# Changes to a minibinder against a Kelch-like protein

The surface this binder covers includes the target's extended N-terminal segment, a nearby loop rich in aromatic residues, and a patch of strands with hydrophobic side chains. The target is a Kelch-like protein from Paenibacillus albidus, and the binder has 74 residues. Every structure and outcome here is computed rather than measured.

Target sequence: MSKYLMDQTTASFNGEIYLFGGLSFTDRYVSYNNVYEYDPISDTWAEKNKVDRNVHVATVVTYNNNIYLVGGRVFSNGSIYSYDTLRVYNPANDTWDTRARMNYTRGGPAVGVVNDRIYAVGGVGPTTETNSTEFYNPLLDKWETYSNLNEARSGTSTLTNSDLIFKLSL

Starting binder: MKLNVKVVTLVLEIIDPDGEKLIVKALVLIKGDKFKILNIGPAEELSPYIQRPFSESEEAQIEKQVKEYVKKIN

Folding the sequences together gives this model.
Amino acid sequence: MSKYLMDQTTASFNGEIYLFGGLSFTDRYVSYNNVYEYDPISDTWAEKNKVDRNVHVATVVTYNNNIYLVGGRVFSNGSIYSYDTLRVYNPANDTWDTRARMNYTRGGPAVGVVNDRIYAVGGVGPTTETNSTEFYNPLLDKWETYSNLNEARSGTSTLTNSDLIFKLSL
Amino acid sequence: MKLNVKVVTLVLEIIDPDGEKLIVKALVLIKGDKFKILNIGPAEELSPYIQRPFSESEEAQIEKQVKEYVKKIN
């Protein structure tokens, strides 16, 4: 694992620490798909099965004993792209699964679990910040756009993406 | 005994070789009173054009600040 990385995604699960992807910057910008697990009891690192795509700045949430990677970006061959993907990692058996794509590409969205739905708010789209919110229904394997008409009717929104997740969690 | 393990991102200010202030992030694994710096990089998009390793002086500044942080929380 390179010491010179940025935007590596981290998660904790059952007392172990997981590191996903990241962006190298010292030679050239390139995103990685490596996955590392740290076991603090044995003080050991293990490489786990790789993400199926290079990724940095994905957002994680743990739900139903899985680690969900929501969106992210990739720097490849001089260009940067945002993902609309939902990747699911099962730490118990070291397996990856792909779920339904989001309606929008989102680099670094705000993510939270509310009422058994995974919300993704904002992030960086193809050219600019994405102003939308959507949520994932795990039973249906579908994303639905969250209406923000009440905010539009009240004028310009001043909420940050994290503020929206916090309010929805209340 | 309880293993107190966490991963934190520290936002630090250092002085680059030209004497200018540089904002960096350090991803740090903390295990009790010990730590390991997992990676260091420029802060976000403000530094997408930095394409060099950090200097020995920059890394020393980072390690000193991380060490101070770890002492403070213990």

Initially, the binder's second and third strands lie against the target's strand patch and N-terminal segment. A long binder loop reaches target Phe25 and Tyr29, and helical Glu59 meets target Lys3 and Tyr4. Each mutant is made from, and compared with, the best design so far.

## Val7Leu, Lys36Glu, Glu44Asn and Glu59Lys

This mutant underperforms the starting design in silico. Binder Glu59 has a salt bridge to target Lys3 and a hydrogen bond to Tyr4. Lysine loses both and brings a like charge toward Lys3, a plausible cost. Binder Leu7 also loses valine's contact with target Ile17, so the blame may be shared. Positions 36 and 44 make little contact either way.

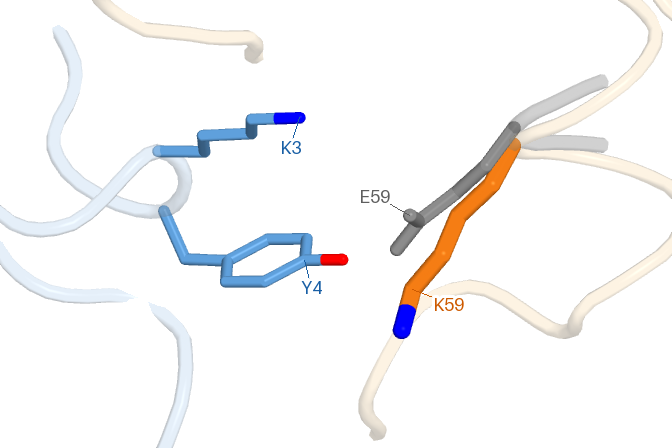
Glu59Lys near target Lys3 and Tyr4, with the old side chain gray, the new one orange and target residues blue. The close-ups each come from a single predicted structure, whose polar contacts are dashed; some don't hold up in repeat predictions, and the text doesn't count them.

## Leu38Phe, Glu44Ile, Tyr49Pro and Gln51Asn

The calculation favors this set. On the third strand, binder Leu38 reaches only target Trp45, whereas phenylalanine also meets Met1, Leu19 and Tyr38. The broad ring probably fills this hydrophobic patch better.

In the binder loop, Ile44 gains packing against target Met6 and Tyr29, and Pro49 against Tyr29. Asn51 trades glutamine's Tyr29 contact for a hydrogen bond to the target's Asp27 backbone. No change can be credited alone, and all four carry forward.

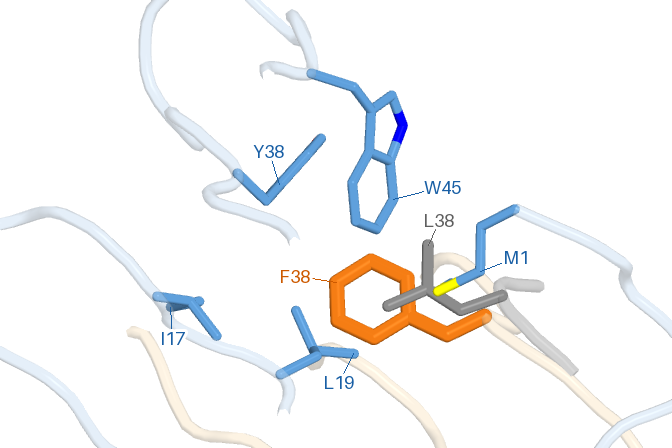
Leu38Phe with target Met1, Ile17, Leu19, Tyr38 and Trp45.

## Lys31Trp, Phe38Tyr, Asn39Gln and Glu59Tyr

Together these are predicted to be very harmful. The new strand residues all find partners: Trp31 rests on target Ile17, Tyr38 and Pro40, the binder's Tyr38 hydrogen-bonds to target Gln8, and Gln39 bonds to the N-terminal backbone. However, the binder shifts, losing its Leu27 contact with target Thr10, and Tyr59 replaces none of glutamate's interactions. The added bulk may be accommodated at the expense of the overall fit.

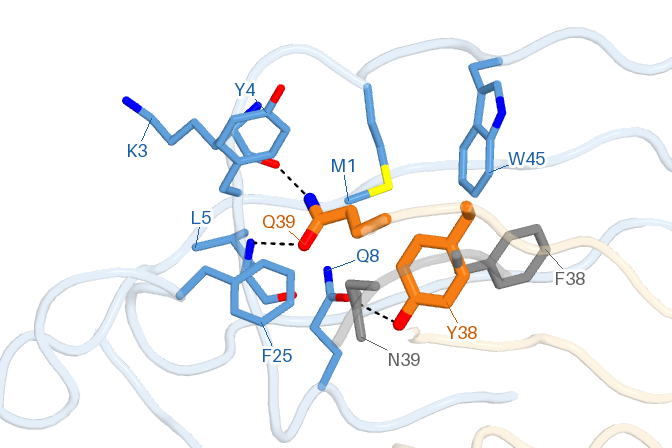
Asn39Gln and Phe38Tyr with target Lys3, Leu5, Gln8 and Trp45.

## Ile40Val

Ile40Val is disfavored by the calculation. This third-strand isoleucine packs against target Tyr4 while its backbone pairs with Lys3 and Leu5. Valine, one carbon shorter, keeps none of these firmly, and binder Phe54 and Glu59 also lose interactions with Tyr4. The isoleucine side chain seems to steady both the strand pairing and the cluster around that ring.

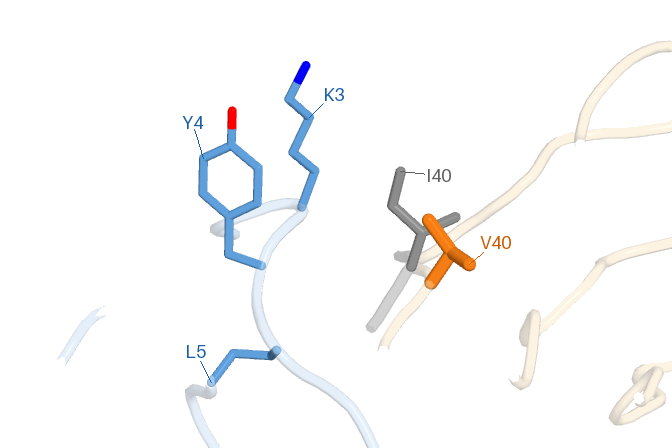
Ile40Val beside target Lys3, Tyr4 and Leu5.

## Asn39Gly

Asn39Gly is predicted to be harmless, though no improvement, and is not kept. Glycine gives up asparagine's packing on target Lys3 and Leu5 and its hydrogen bond to Gln8, while binder Leu27 gains contact with Gln8. Asparagine apparently offers little net benefit here.

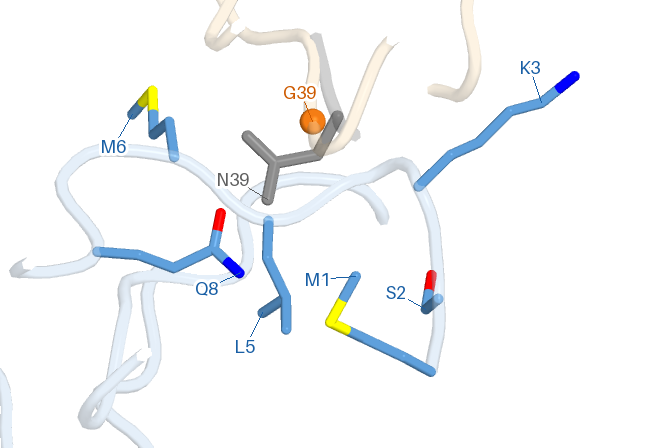
Asn39Gly near target Lys3, Leu5 and Gln8.

## Lys31Asn, Lys36Leu and Phe54Ile

This trio underperforms badly in silico. With no reliable placement for the mutant, only the old contacts offer clues. Binder Lys31 bonds to the backbone of target Pro40, Lys36 pairs with Asp43, and Phe54 lies against Tyr4 and Phe25. Removing both charges and the ring could weaken separate parts of the interface at once.

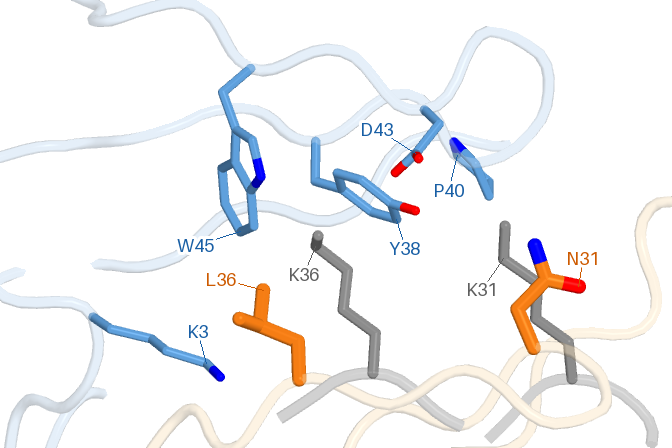
Lys36Leu and Lys31Asn with target Tyr38, Pro40, Asp43 and Trp45.

## Ile44Val, Asn51Gly and Glu59Arg

The calculation strongly disfavors these changes and cannot place the binder with confidence. Valine shortens a contact with target Met6 and Tyr29, and glycine removes the side chain that bonds to Asp27. Arginine puts a positive charge where target Lys3 had an acidic partner, echoing Glu59Lys, although neither reversal is tested alone.

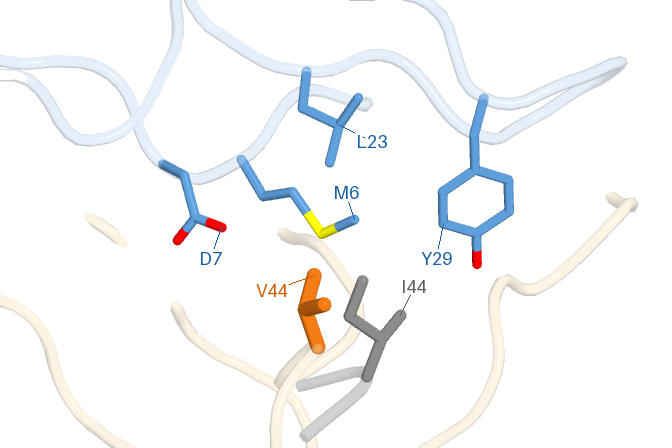
Ile44Val laid onto the earlier design's pose, near target Met6 and Tyr29.

## Leu27Gln, Leu29Trp, Ile50Phe and Pro53Gln

The predicted effect is very harmful, and the binder's position becomes uncertain. On the second strand, Leu27 and Leu29 cover target Thr10 and Tyr38. In the loop, Ile50 touches target Phe25, and Pro53 touches Tyr4 and Thr26. Making two of these nonpolar residues polar and enlarging the others may spoil a close fit.

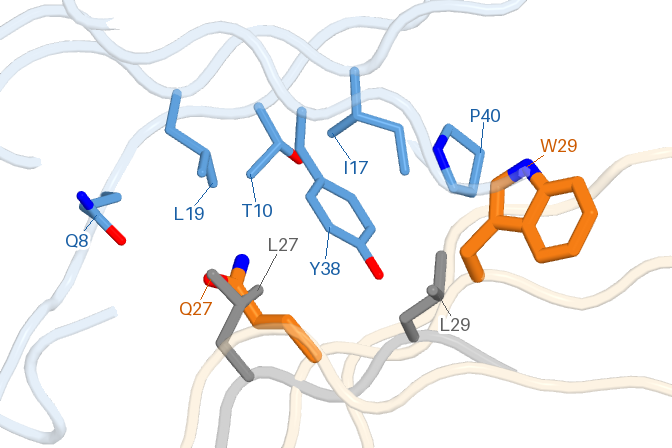
Leu29Trp and Leu27Gln facing target Thr10, Ile17 and Tyr38.

## Lys25His, Ile40Tyr and Phe54Trp

This combination underperforms by a wide margin in silico. Binder His25 turns a salt bridge with target Asp7 into a hydrogen bond and packing. Tyr40 loses isoleucine's backbone pairing and Tyr4 contact, and Trp54 keeps target Phe25 but also loses Tyr4. Larger rings may simply not fit around that target tyrosine.

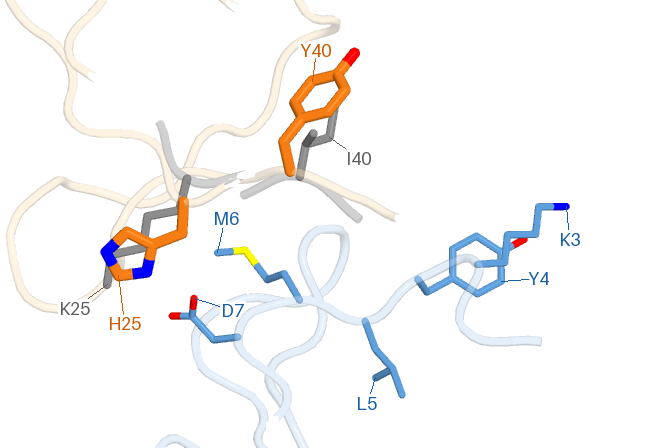
Ile40Tyr and Lys25His beside target Lys3, Tyr4, Leu5 and Asp7.

## Asn39Ser, Ile44Tyr and Pro49Leu

These three are heavily disfavored by the calculation. Binder Tyr44 moves to target Asp7 and Val57, Leu49 loses proline's contact with Tyr29, and Ser39 bonds to the Gln8 backbone. The binder slides, pairing Ile40 with target Asp7 and breaking the salt bridges from its Lys25 and Lys36.

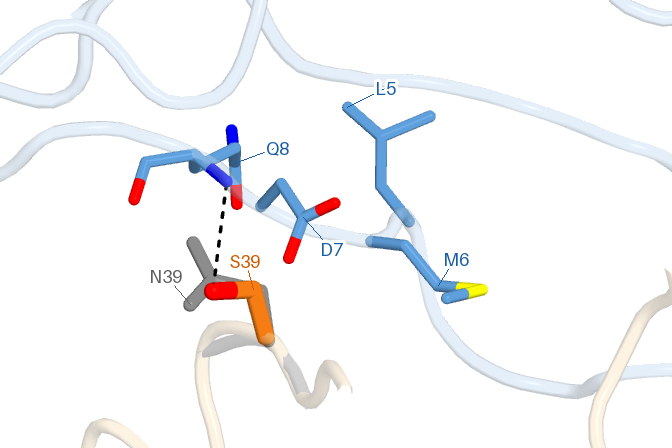
Asn39Ser near target Leu5, Asp7 and Gln8, with the old binder laid onto the new pose.

## Asn39Ser

On its own, Asn39Ser is predicted to be helpful, and it carries forward. Serine retains the hydrogen bond to target Gln8 and the packing on Leu5, and adds a bond to the Leu5 backbone. Binder Leu27 also reaches Gln8, as it does with glycine. A small side chain that can still hydrogen-bond seems to suit this spot, so the preceding loss probably involves the loop changes.

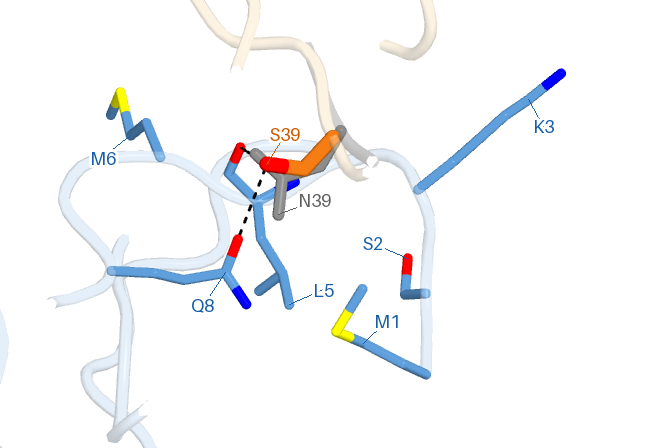
Asn39Ser with target Lys3, Leu5 and Gln8.

## Phe38Leu, Pro49His, Ile50Lys and Asn51Pro

Against the updated best design so far, this mutant greatly underperforms in silico. Binder Leu38 keeps only target Trp45, dropping Leu19 and Tyr38. His49 and Lys50 lose the loop's hold on target Tyr29 and Phe25, while Pro51 meets Leu23. The binder docks differently, perhaps because both hydrophobic patches are disturbed.

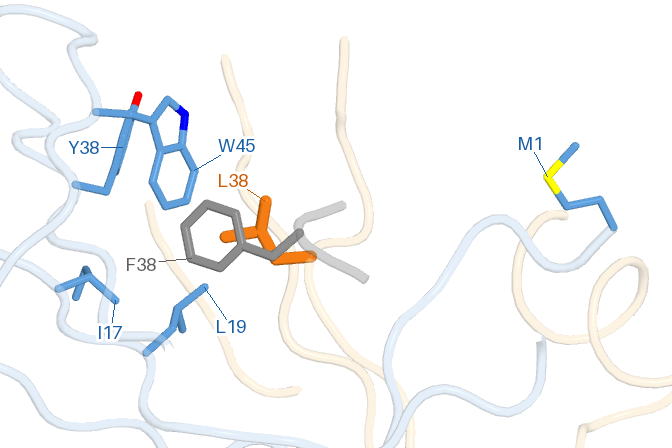
Phe38Leu with target Leu19, Tyr38 and Trp45.

## Leu27Ala, Lys31Asp and Pro49Asn

The calculation weighs heavily against this set and finds no dependable binding arrangement. Alanine is probably too short to replace leucine against target Gln8 and Thr10. Aspartate cannot donate lysine's hydrogen bond to the target's Pro40 backbone, and asparagine replaces the rigid ring lying on Tyr29. Their separate costs are unknown.

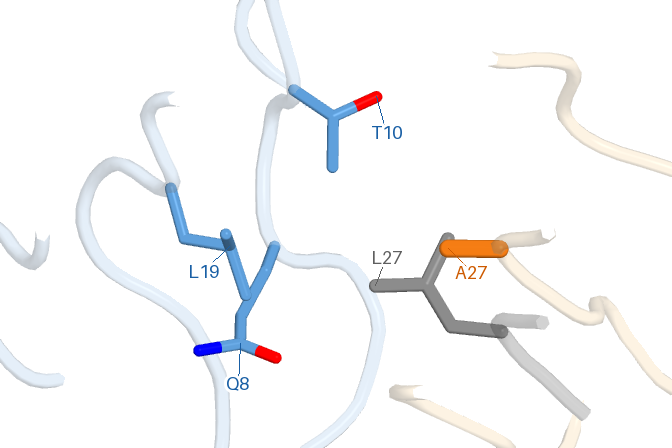
Leu27Ala near target Gln8, Thr10 and Leu19.

## Phe38Leu, Ile44Glu and Ile50Leu

Substantial harm is predicted for this mutant. Binder Leu38 again touches only target Trp45. Glu44 loses isoleucine's packing on target Met6 and Tyr29, and Leu50 loses the contacts with Phe25 and Tyr29. Binder Ile40 also gives up its backbone bond to target Leu5.

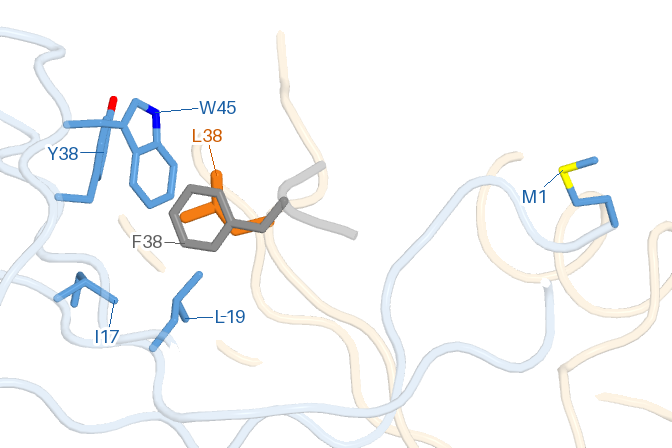
Phe38Leu among target Ile17, Leu19, Tyr38 and Trp45.

## Lys31Met, Ile44Glu and Ile50Leu

This mutant outperforms the best design so far in silico, and all three changes are kept. Binder Met31 still packs on target Pro40, without lysine's hydrogen bond. Leu50 holds target Phe25, while Glu44 only grazes Met6 and Tyr29.

Binder Ser39 loses its bond to the Leu5 backbone, but the binder's first strand now pairs with the target's C-terminal strand. That pairing may explain the gain, though the local contacts do not show why it forms. The preceding mutant shares both loop changes, so the contrast points to keeping Phe38, adding Met31, or both.

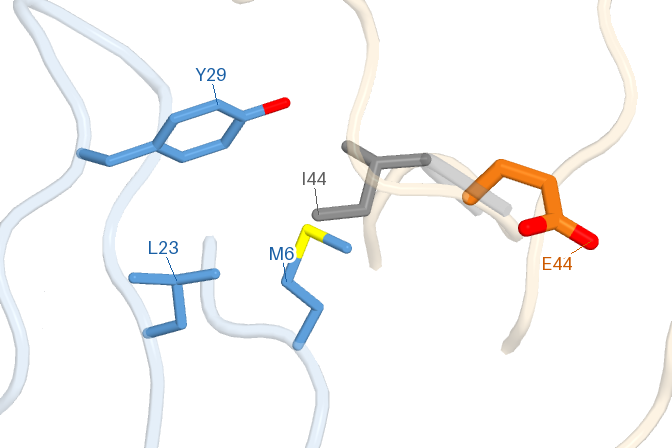
Ile44Glu near target Met6, Leu23 and Tyr29.

## What this target wants from a binder

The last mutant is the best overall and far outperforms the start in silico, with a confidently predicted interface. It carries Lys31Met, Leu38Phe, Asn39Ser, Tyr49Pro, Ile50Leu and Gln51Asn, with position 44 back at glutamate.

Final binder: MKLNVKVVTLVLEIIDPDGEKLIVKALVLIMGDKFKIFSIGPAEELSPPLNRPFSESEEAQIEKQVKEYVKKIN

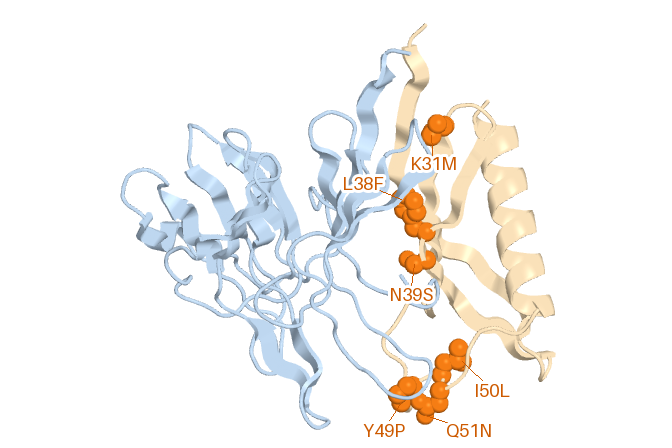
The final complex, with the target pale blue, the binder pale orange and side chains that differ from the start as orange spheres.

The predictions favor backbone pairing at both ends of the target chain: binder Ile40 with target Lys3 and Leu5, and binder Met1, Leu3, Val5 and Val7 along target Leu164 to Leu170. The best-supported side chains, each tested alone, are isoleucine at 40 and a small hydrogen-bonding serine at 39.

With less certainty, they favor phenylalanine at 38 against target Leu19, Tyr38 and Trp45, and nonpolar residues at 27, 29 and 31 beside it. Binder Pro49, Leu50, Pro53 and Phe54 cover the target's Tyr29, Phe25 and Tyr4 rings, while Glu59 and Lys36 complement target Lys3 and Asp43. Position 44 need not be hydrophobic.

The calculations argue against shortening Ile40. On the evidence of combined changes, they also disfavor large rings at 40, leucine at 38, a positive charge at 59, and replacing the loop's prolines.